The target is a ThiS family protein from Candidatus Methanofastidiosa.

Target sequence: MKILYFGDLKDITLKREEDIEVESIKISDLKNLLSEKYPPLKESFLNDEVRIIVNGKDYSFTGGDKTLISKGFEIALFSPVGGG

Starting binder sequence: SELRARIAIVLNYAFENFSGEDAYEDLQYFIKYILKSYYERRDEVGYSPEEVLDAILEVLREALEEEGDPAILRLIEWIEETGSVEEIIASYR

Modelled complex:
């Protein structure tokens, strides 16, 4: 599974993309993993400030936090700066 | 159409997040991501690669008319000059 970091997120993660090897997890699980790895993201995820796109679709169309993601998925994340 | 609405939602996120000098490059990379994602799953999503590209152009043209952003104009020109989804995706990273 590949994570793409857009906008100011690149300044937090210091990378444009990252591979995560998992079989199947929920978006909520991904939020927890990334919050542990990058502590500055924790509050942004808790406040629903990060836009999440699953294989080109907004995650609200795929099941929100319950969306199942797995190997071969590409998840795009947008800046935590200001909500929508 | 439903496709156009879905494309508009994700492109509007990009418009909100990408401004200033580097907006063009970030938006271009994001458009490549969208096209690649729909292309790779085209048997599942029910849209041709050309339908997705057309939806992106529609959203960009509407945004250009509303704001007149030079970065959006450059994106439209880039897509029209390249002319094919497969060539756009080939330049993805």
């Amino acid at each position: 599974m590949k994570i793409l970091y857009f906008g100011d997120l690149k300044d937090i993660t210091l990378k444009r993309e990252e591979d995560i090897e998992v079989e199947s997890i929920k978006i909520s699980d991904l939020k927890n993993l990334l919050s542990e790895k990058y502590p500055p993201l924790k509050e942004s995820f808790l406040n629903d400030e990060v836009r999440i796109i699953v294989n080109g679709k907004d995650y609200s169309f795929t099941g929100g936090d319950k969306t199942l993601i797995s190997k071969g998925f590409e998840i795009a994340l947008f800046s935590p700066v200001g909500g929508g | 159409s439903e496709l156009r609405a879905r494309i508009a939602i994700v492109l509007n996120y990009a418009f909100e997040n990408f401004s200033g000098e580097d907006a063009y490059e970030d938006l271009q990379y994001f458009i490549k991501y969208i096209l690649k994602s729909y292309y790779e799953r085209r048997d599942e999503v029910g849209y041709s690669p050309e339908e997705v590209l057309d939806a992106i152009l529609e959203v960009l043209r509407e945004a250009l008319e509303e704001e007149g952003d030079p970065a959006i104009l450059r994106l439209i020109e880039w897509i029209e000059e390249t002319g094919s989804v497969e060539e756009i995706i080939a330049s993805y990273r």

Nothing here rests on binding experiments: every structure and every effect is a computed prediction.

The first design makes the edit Tyr38Leu in the binder's second helix, which is predicted to diminish binding. The tyrosine lies against the target's Gly56 and Lys57, whereas leucine only grazes Asn55 and Lys57. A flat ring probably covers this loop better than a shorter, branched side chain. The starting binder remains the template on which edits are made.

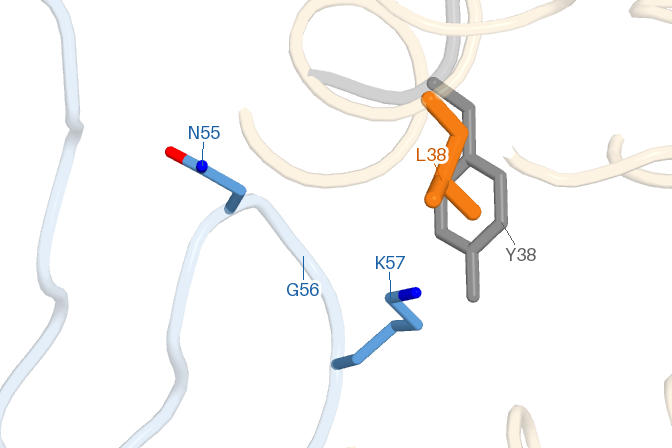
Tyr38Leu beside target Asn55, Gly56 and Lys57, with the old side chain in gray, the new one in orange and target residues in blue. Only one of the repeated predictions is pictured each time, with dashes for its possible hydrogen bonds; the text counts only contacts that most of the models share.

With Ile9Asn+Phe18Gln, predicted binding is reduced. In the first helix, position 9 trades its contacts with the target's Asp58 and Phe61 for hydrogen bonds to Arg51. In the following loop, Gln18 keeps target Phe78 but loses Phe6 and Gly7. The new hydrogen bonds apparently cannot repay the lost nonpolar contact, though either edit could be responsible. Neither is kept.

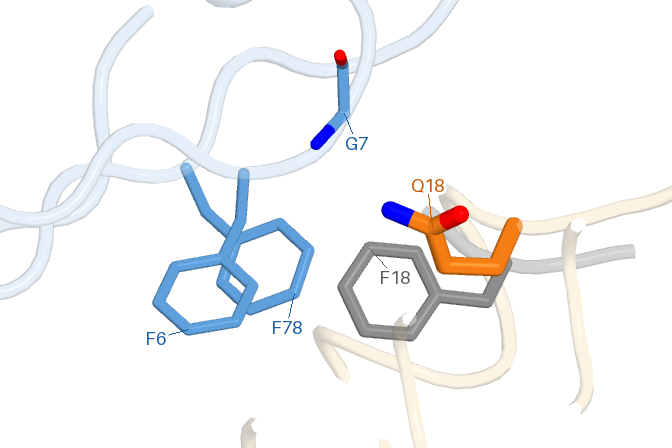
Phe18Gln with target Phe6, Gly7 and Phe78.

Ile9Leu leaves predicted binding about the same. Leucine meets the target's Asp58 and Phe61 just as isoleucine does, suggesting that a nonpolar side chain of this size serves whichever way it branches. The template retains Ile9.

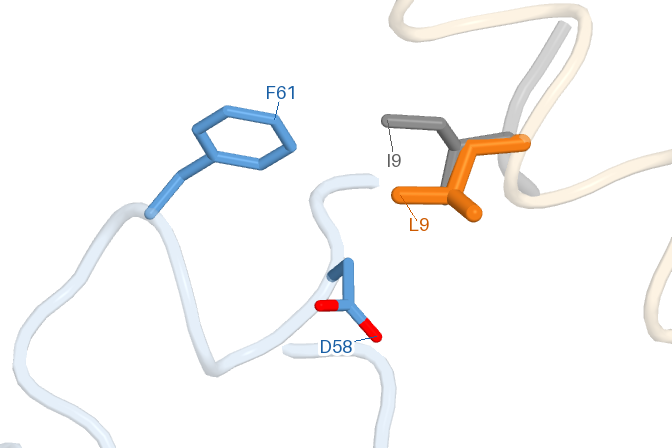
Ile9Leu with target Asp58 and Phe61.

Tyr13Pro, in the first helix, is predicted to boost binding. The tyrosine touches the target's Arg51, Ile53 and Asp58 and hydrogen-bonds to Asp58. Proline keeps only Arg51 and adds Phe78. Elsewhere, binder Val10 reaches target Lys57, Asn17 reaches Pro80 and Arg41 hydrogen-bonds to Asn55, while a few other contacts lapse. Proline usually strains a helix, and the contacts do not clearly explain the gain; its compact ring may let the binder settle differently. This design becomes the template.

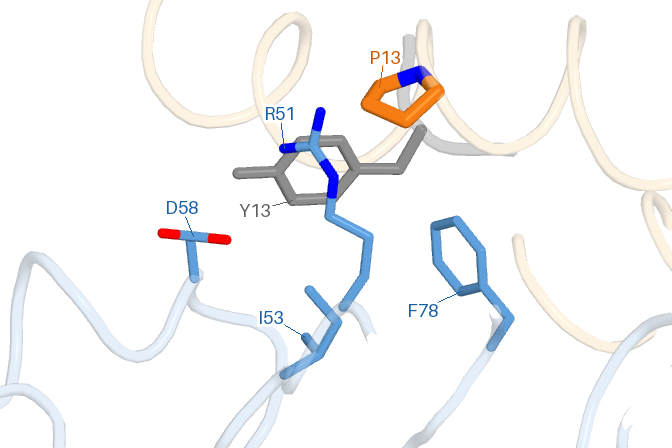
Tyr13Pro with target Arg51, Ile53, Asp58 and Phe78.

Asp26Glu+Tyr92Met makes little difference to predicted binding. In the second helix, Asp26 forms a salt bridge with the target's Lys10 and a hydrogen bond to the Gly7 backbone. The longer glutamate gives up that hydrogen bond but pairs with both Lys10 and Arg16, perhaps an even exchange. Near the binder's C-terminus, methionine loses the tyrosine's faint contact with target Leu4 and Glu74. The template stays as it is.

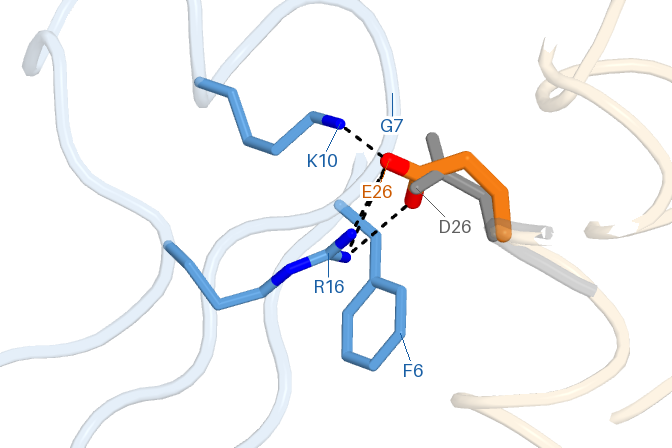
Asp26Glu with target Phe6, Gly7, Lys10 and Arg16.

The pair Ile9Ala+Phe18Tyr is expected to hurt. Alanine still touches the target's Phe61 but no longer reaches Asp58. Tyr18 leaves target Phe6 and Phe78 to hydrogen-bond with the Gly7 backbone, and binder Asn17 also loses Phe78. Again, nonpolar contact is surrendered for a polar one, a plausible cost that cannot be assigned to either edit alone. Both are dropped.

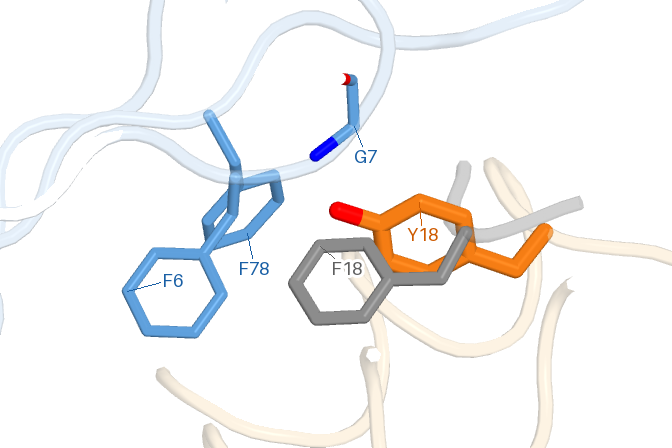
Phe18Tyr with target Phe6, Gly7 and Phe78.

Predicted binding is improved by Arg6Ile+Tyr29Arg. In the first helix, Arg6 touches the target's Phe61 but puts a positive charge near Lys57; isoleucine removes that charge and only brushes Lys57. In the second helix, Arg29 preserves the tyrosine's contact with target Phe6, lies along Arg16 and hydrogen-bonds to the backbones of Tyr5 and Arg16. Binder Asp22 also gains a salt bridge with target Lys10.

Arg29 sits near the positive Lys10 and Arg16, but its backbone bonds and the binder's nearby acids may offset the repulsion. Either edit could contribute to the gain, and both join Pro13 in the template.

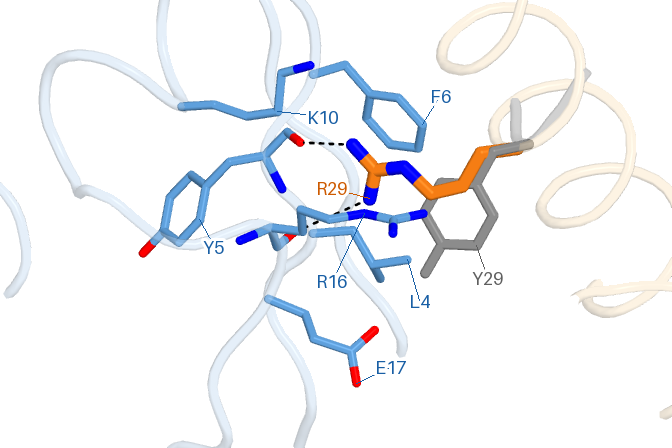
Tyr29Arg with target Tyr5, Phe6, Lys10 and Arg16 among the residues drawn.

Ile6Tyr has no clear effect on predicted binding. The ring rests against the target's Lys57 and Phe61, where isoleucine hardly makes contact, so extra coverage here seems to be worth little. Ile6 stays.

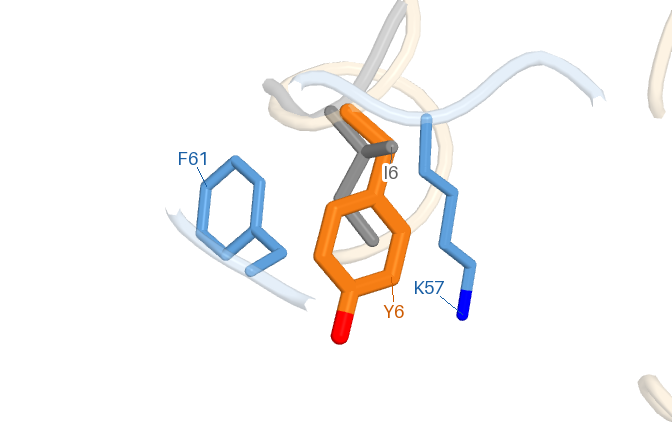
Ile6Tyr with target Lys57 and Phe61.

Arg29Tyr+Phe30Trp is predicted to diminish binding sharply. Tyr29 retains the target's Phe6 but loses Arg16 and the backbone hydrogen bonds. Binder Asp22 loses its salt bridge to target Lys10, and Asp26 its bond to Gly7. Tryptophan keeps the phenylalanine's contacts with target Phe6, Ile53 and Phe78 and adds Ala76. The loss of the polar network is a likely cause, though the larger ring may also crowd the interface. The pair is discarded.

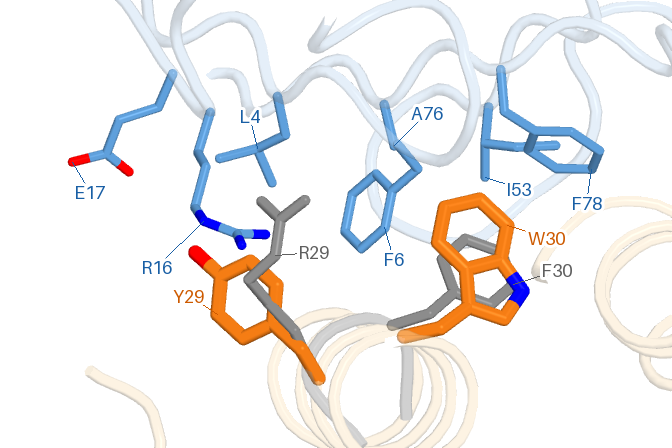
Arg29Tyr+Phe30Trp with target Phe6, Arg16, Ile53, Ala76 and Phe78 among the residues drawn.

For Phe18Ile+Phe30Tyr, predicted binding is essentially unchanged. Ile18 still meets the target's Phe6 and Phe78, and Tyr30 still meets Phe6, Ile53 and Phe78. Unlike glutamine and tyrosine, isoleucine at position 18 holds on to both target rings, which suggests that nonpolar character matters more there than aromaticity. Neither edit is adopted.

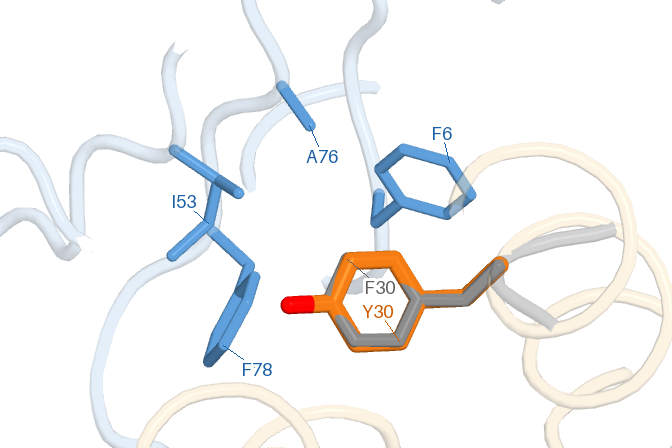
Phe30Tyr with target Phe6, Ile53, Ala76 and Phe78.

Tyr38Phe is expected neither to help nor to hurt. Phenylalanine keeps the contact with the target's Gly56 and also touches Lys57. Set beside the leucine result, this implies that the ring is the useful feature and the hydroxyl is dispensable. The template keeps Tyr38.

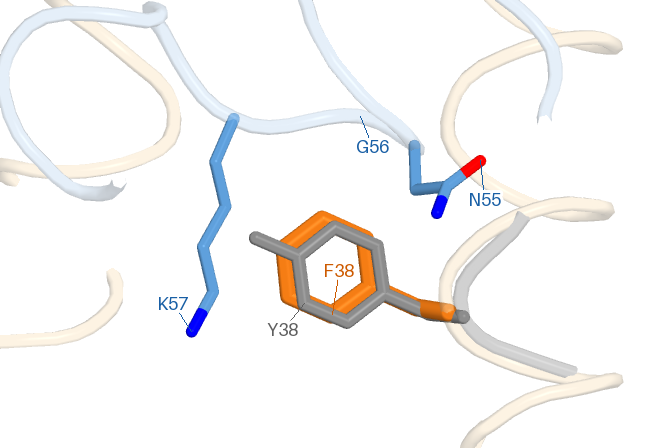
Tyr38Phe with target Asn55, Gly56 and Lys57.

Asp22Gln+Arg29Glu brings a large drop in predicted binding. In the loop between the first two helices, Gln22 loses the salt bridge to the target's Lys10. Glu29 forms salt bridges with Lys10 and Arg16 and still touches Phe6, but lacks the arginine's backbone hydrogen bonds. The binder shifts on the target, with Pro13 and Asn17 leaving target Phe78 and Ile9 leaving Asp58. Matching charges at position 29 is evidently not enough to rescue this pair, and the template stands.

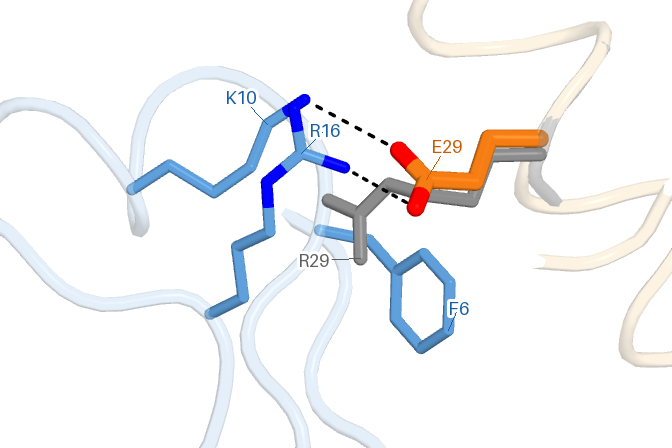
Arg29Glu with target Phe6, Lys10 and Arg16, the old binder being laid onto the new pose.

After Glu40Ala, in the second helix, predicted binding holds steady. The glutamate lies near the target's Glu74, also negative, while alanine makes no lasting contact. Any repulsion is probably weak, perhaps because binder Lys36 already pairs with Glu74. The edit is not carried forward.

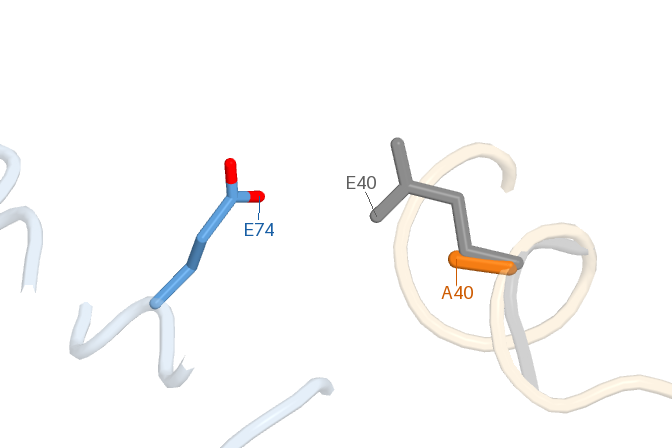
Glu40Ala with target Glu74.

Phe30Tyr on its own leaves predicted binding much as it was. The ring keeps its contacts with the target's Phe6, Ile53 and Phe78, so the site appears to accept a hydroxyl without rewarding it. This also suggests that Phe18Ile is close to neutral in the earlier pair. Phe30 remains.

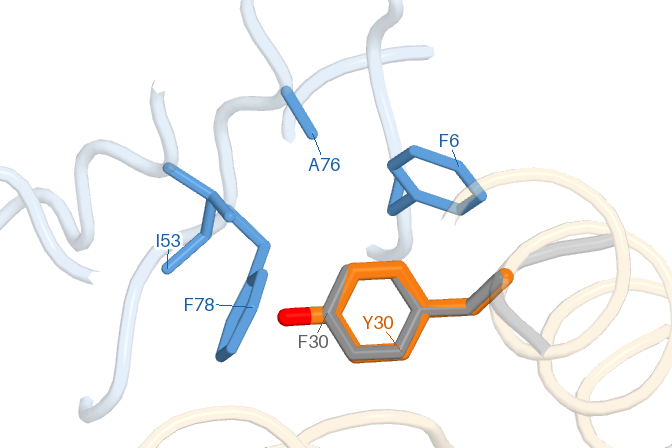
Phe30Tyr with target Phe6, Ile53, Ala76 and Phe78.

Arg41Thr, in the second helix, is expected to hurt. Arginine lies against the target's Asn55 and hydrogen-bonds to both that residue and the Gly72 backbone. Threonine, probably too short to span the gap, makes no stable contact with the target. As a single edit, this points directly to the value of Arg41, which is retained.

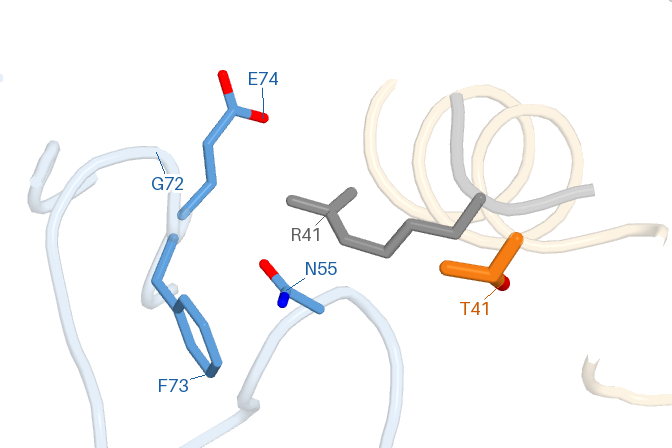
Arg41Thr with target Asn55, Gly72, Phe73 and Glu74.

Arg29Leu+Tyr38Leu is predicted to diminish binding. Leu29 touches the target's Phe6 and Arg16, but its side chain cannot form hydrogen bonds, and binder Asp22 again loses target Lys10. Leu38 gives up target Gly56 for glancing contacts with Asn55 and Lys57. Since Tyr38Leu is unfavorable by itself on the starting binder, the share due to Arg29Leu is uncertain. Neither is kept.

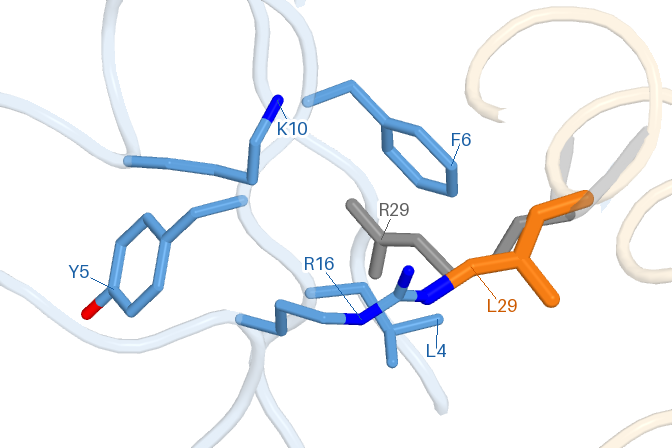
Arg29Leu with target Leu4, Tyr5, Phe6, Lys10 and Arg16.

The best design overall carries Arg6Ile+Tyr13Pro+Tyr29Arg. It is predicted to bind better than the starting binder, and its interface is modelled with confidence.

Final binder sequence: SELRAIIAIVLNPAFENFSGEDAYEDLQRFIKYILKSYYERRDEVGYSPEEVLDAILEVLREALEEEGDPAILRLIEWIEETGSVEEIIASYR

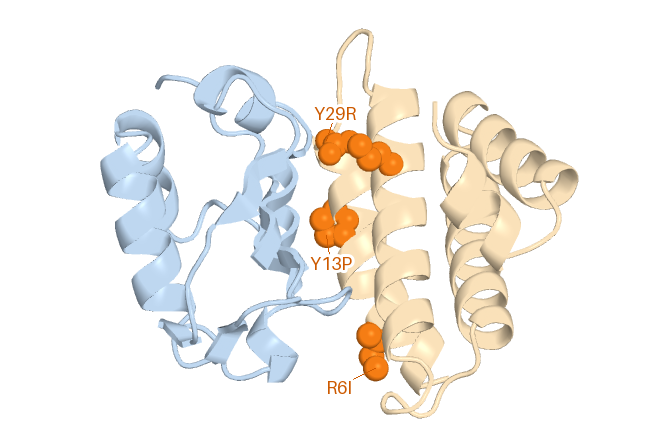
The final complex, with the target in pale blue, the binder in pale orange and the side chains that differ from the start as orange spheres.

Against this target, the predictions favor nonpolar cover for the patch formed by its Phe6, Ile53 and Phe78, using phenylalanine or tyrosine at binder position 30 and phenylalanine or isoleucine at 18. Proline is preferred to tyrosine at 13, isoleucine or leucine suits 9, and an aromatic ring at 38 suits the target loop around Gly56. Binder Tyr33, never edited, sits among target Leu4, Ile53, Gly56, Glu74 and Ala76 and hydrogen-bonds to the backbone there, so it looks central, though its importance is untested.

Around this core, the predictions favor arginines that reach the target's backbone: binder Arg41 at Gly72 and neighboring Asn55, and Arg29 at Tyr5 and Arg16, although position 29 is only ever edited alongside another. Acidic side chains at binder positions 22 and 26 complement target Lys10. Position 6 accepts isoleucine or tyrosine, and position 40 glutamate or alanine.

The predictions argue against leucine at 38 and threonine at 41. With less certainty, because the evidence comes from paired edits, they also disfavor small or polar residues at 9, polar groups at 18, tryptophan at 30, removing the charge at 22 and replacing Arg29, even with a residue whose charge seems a better match.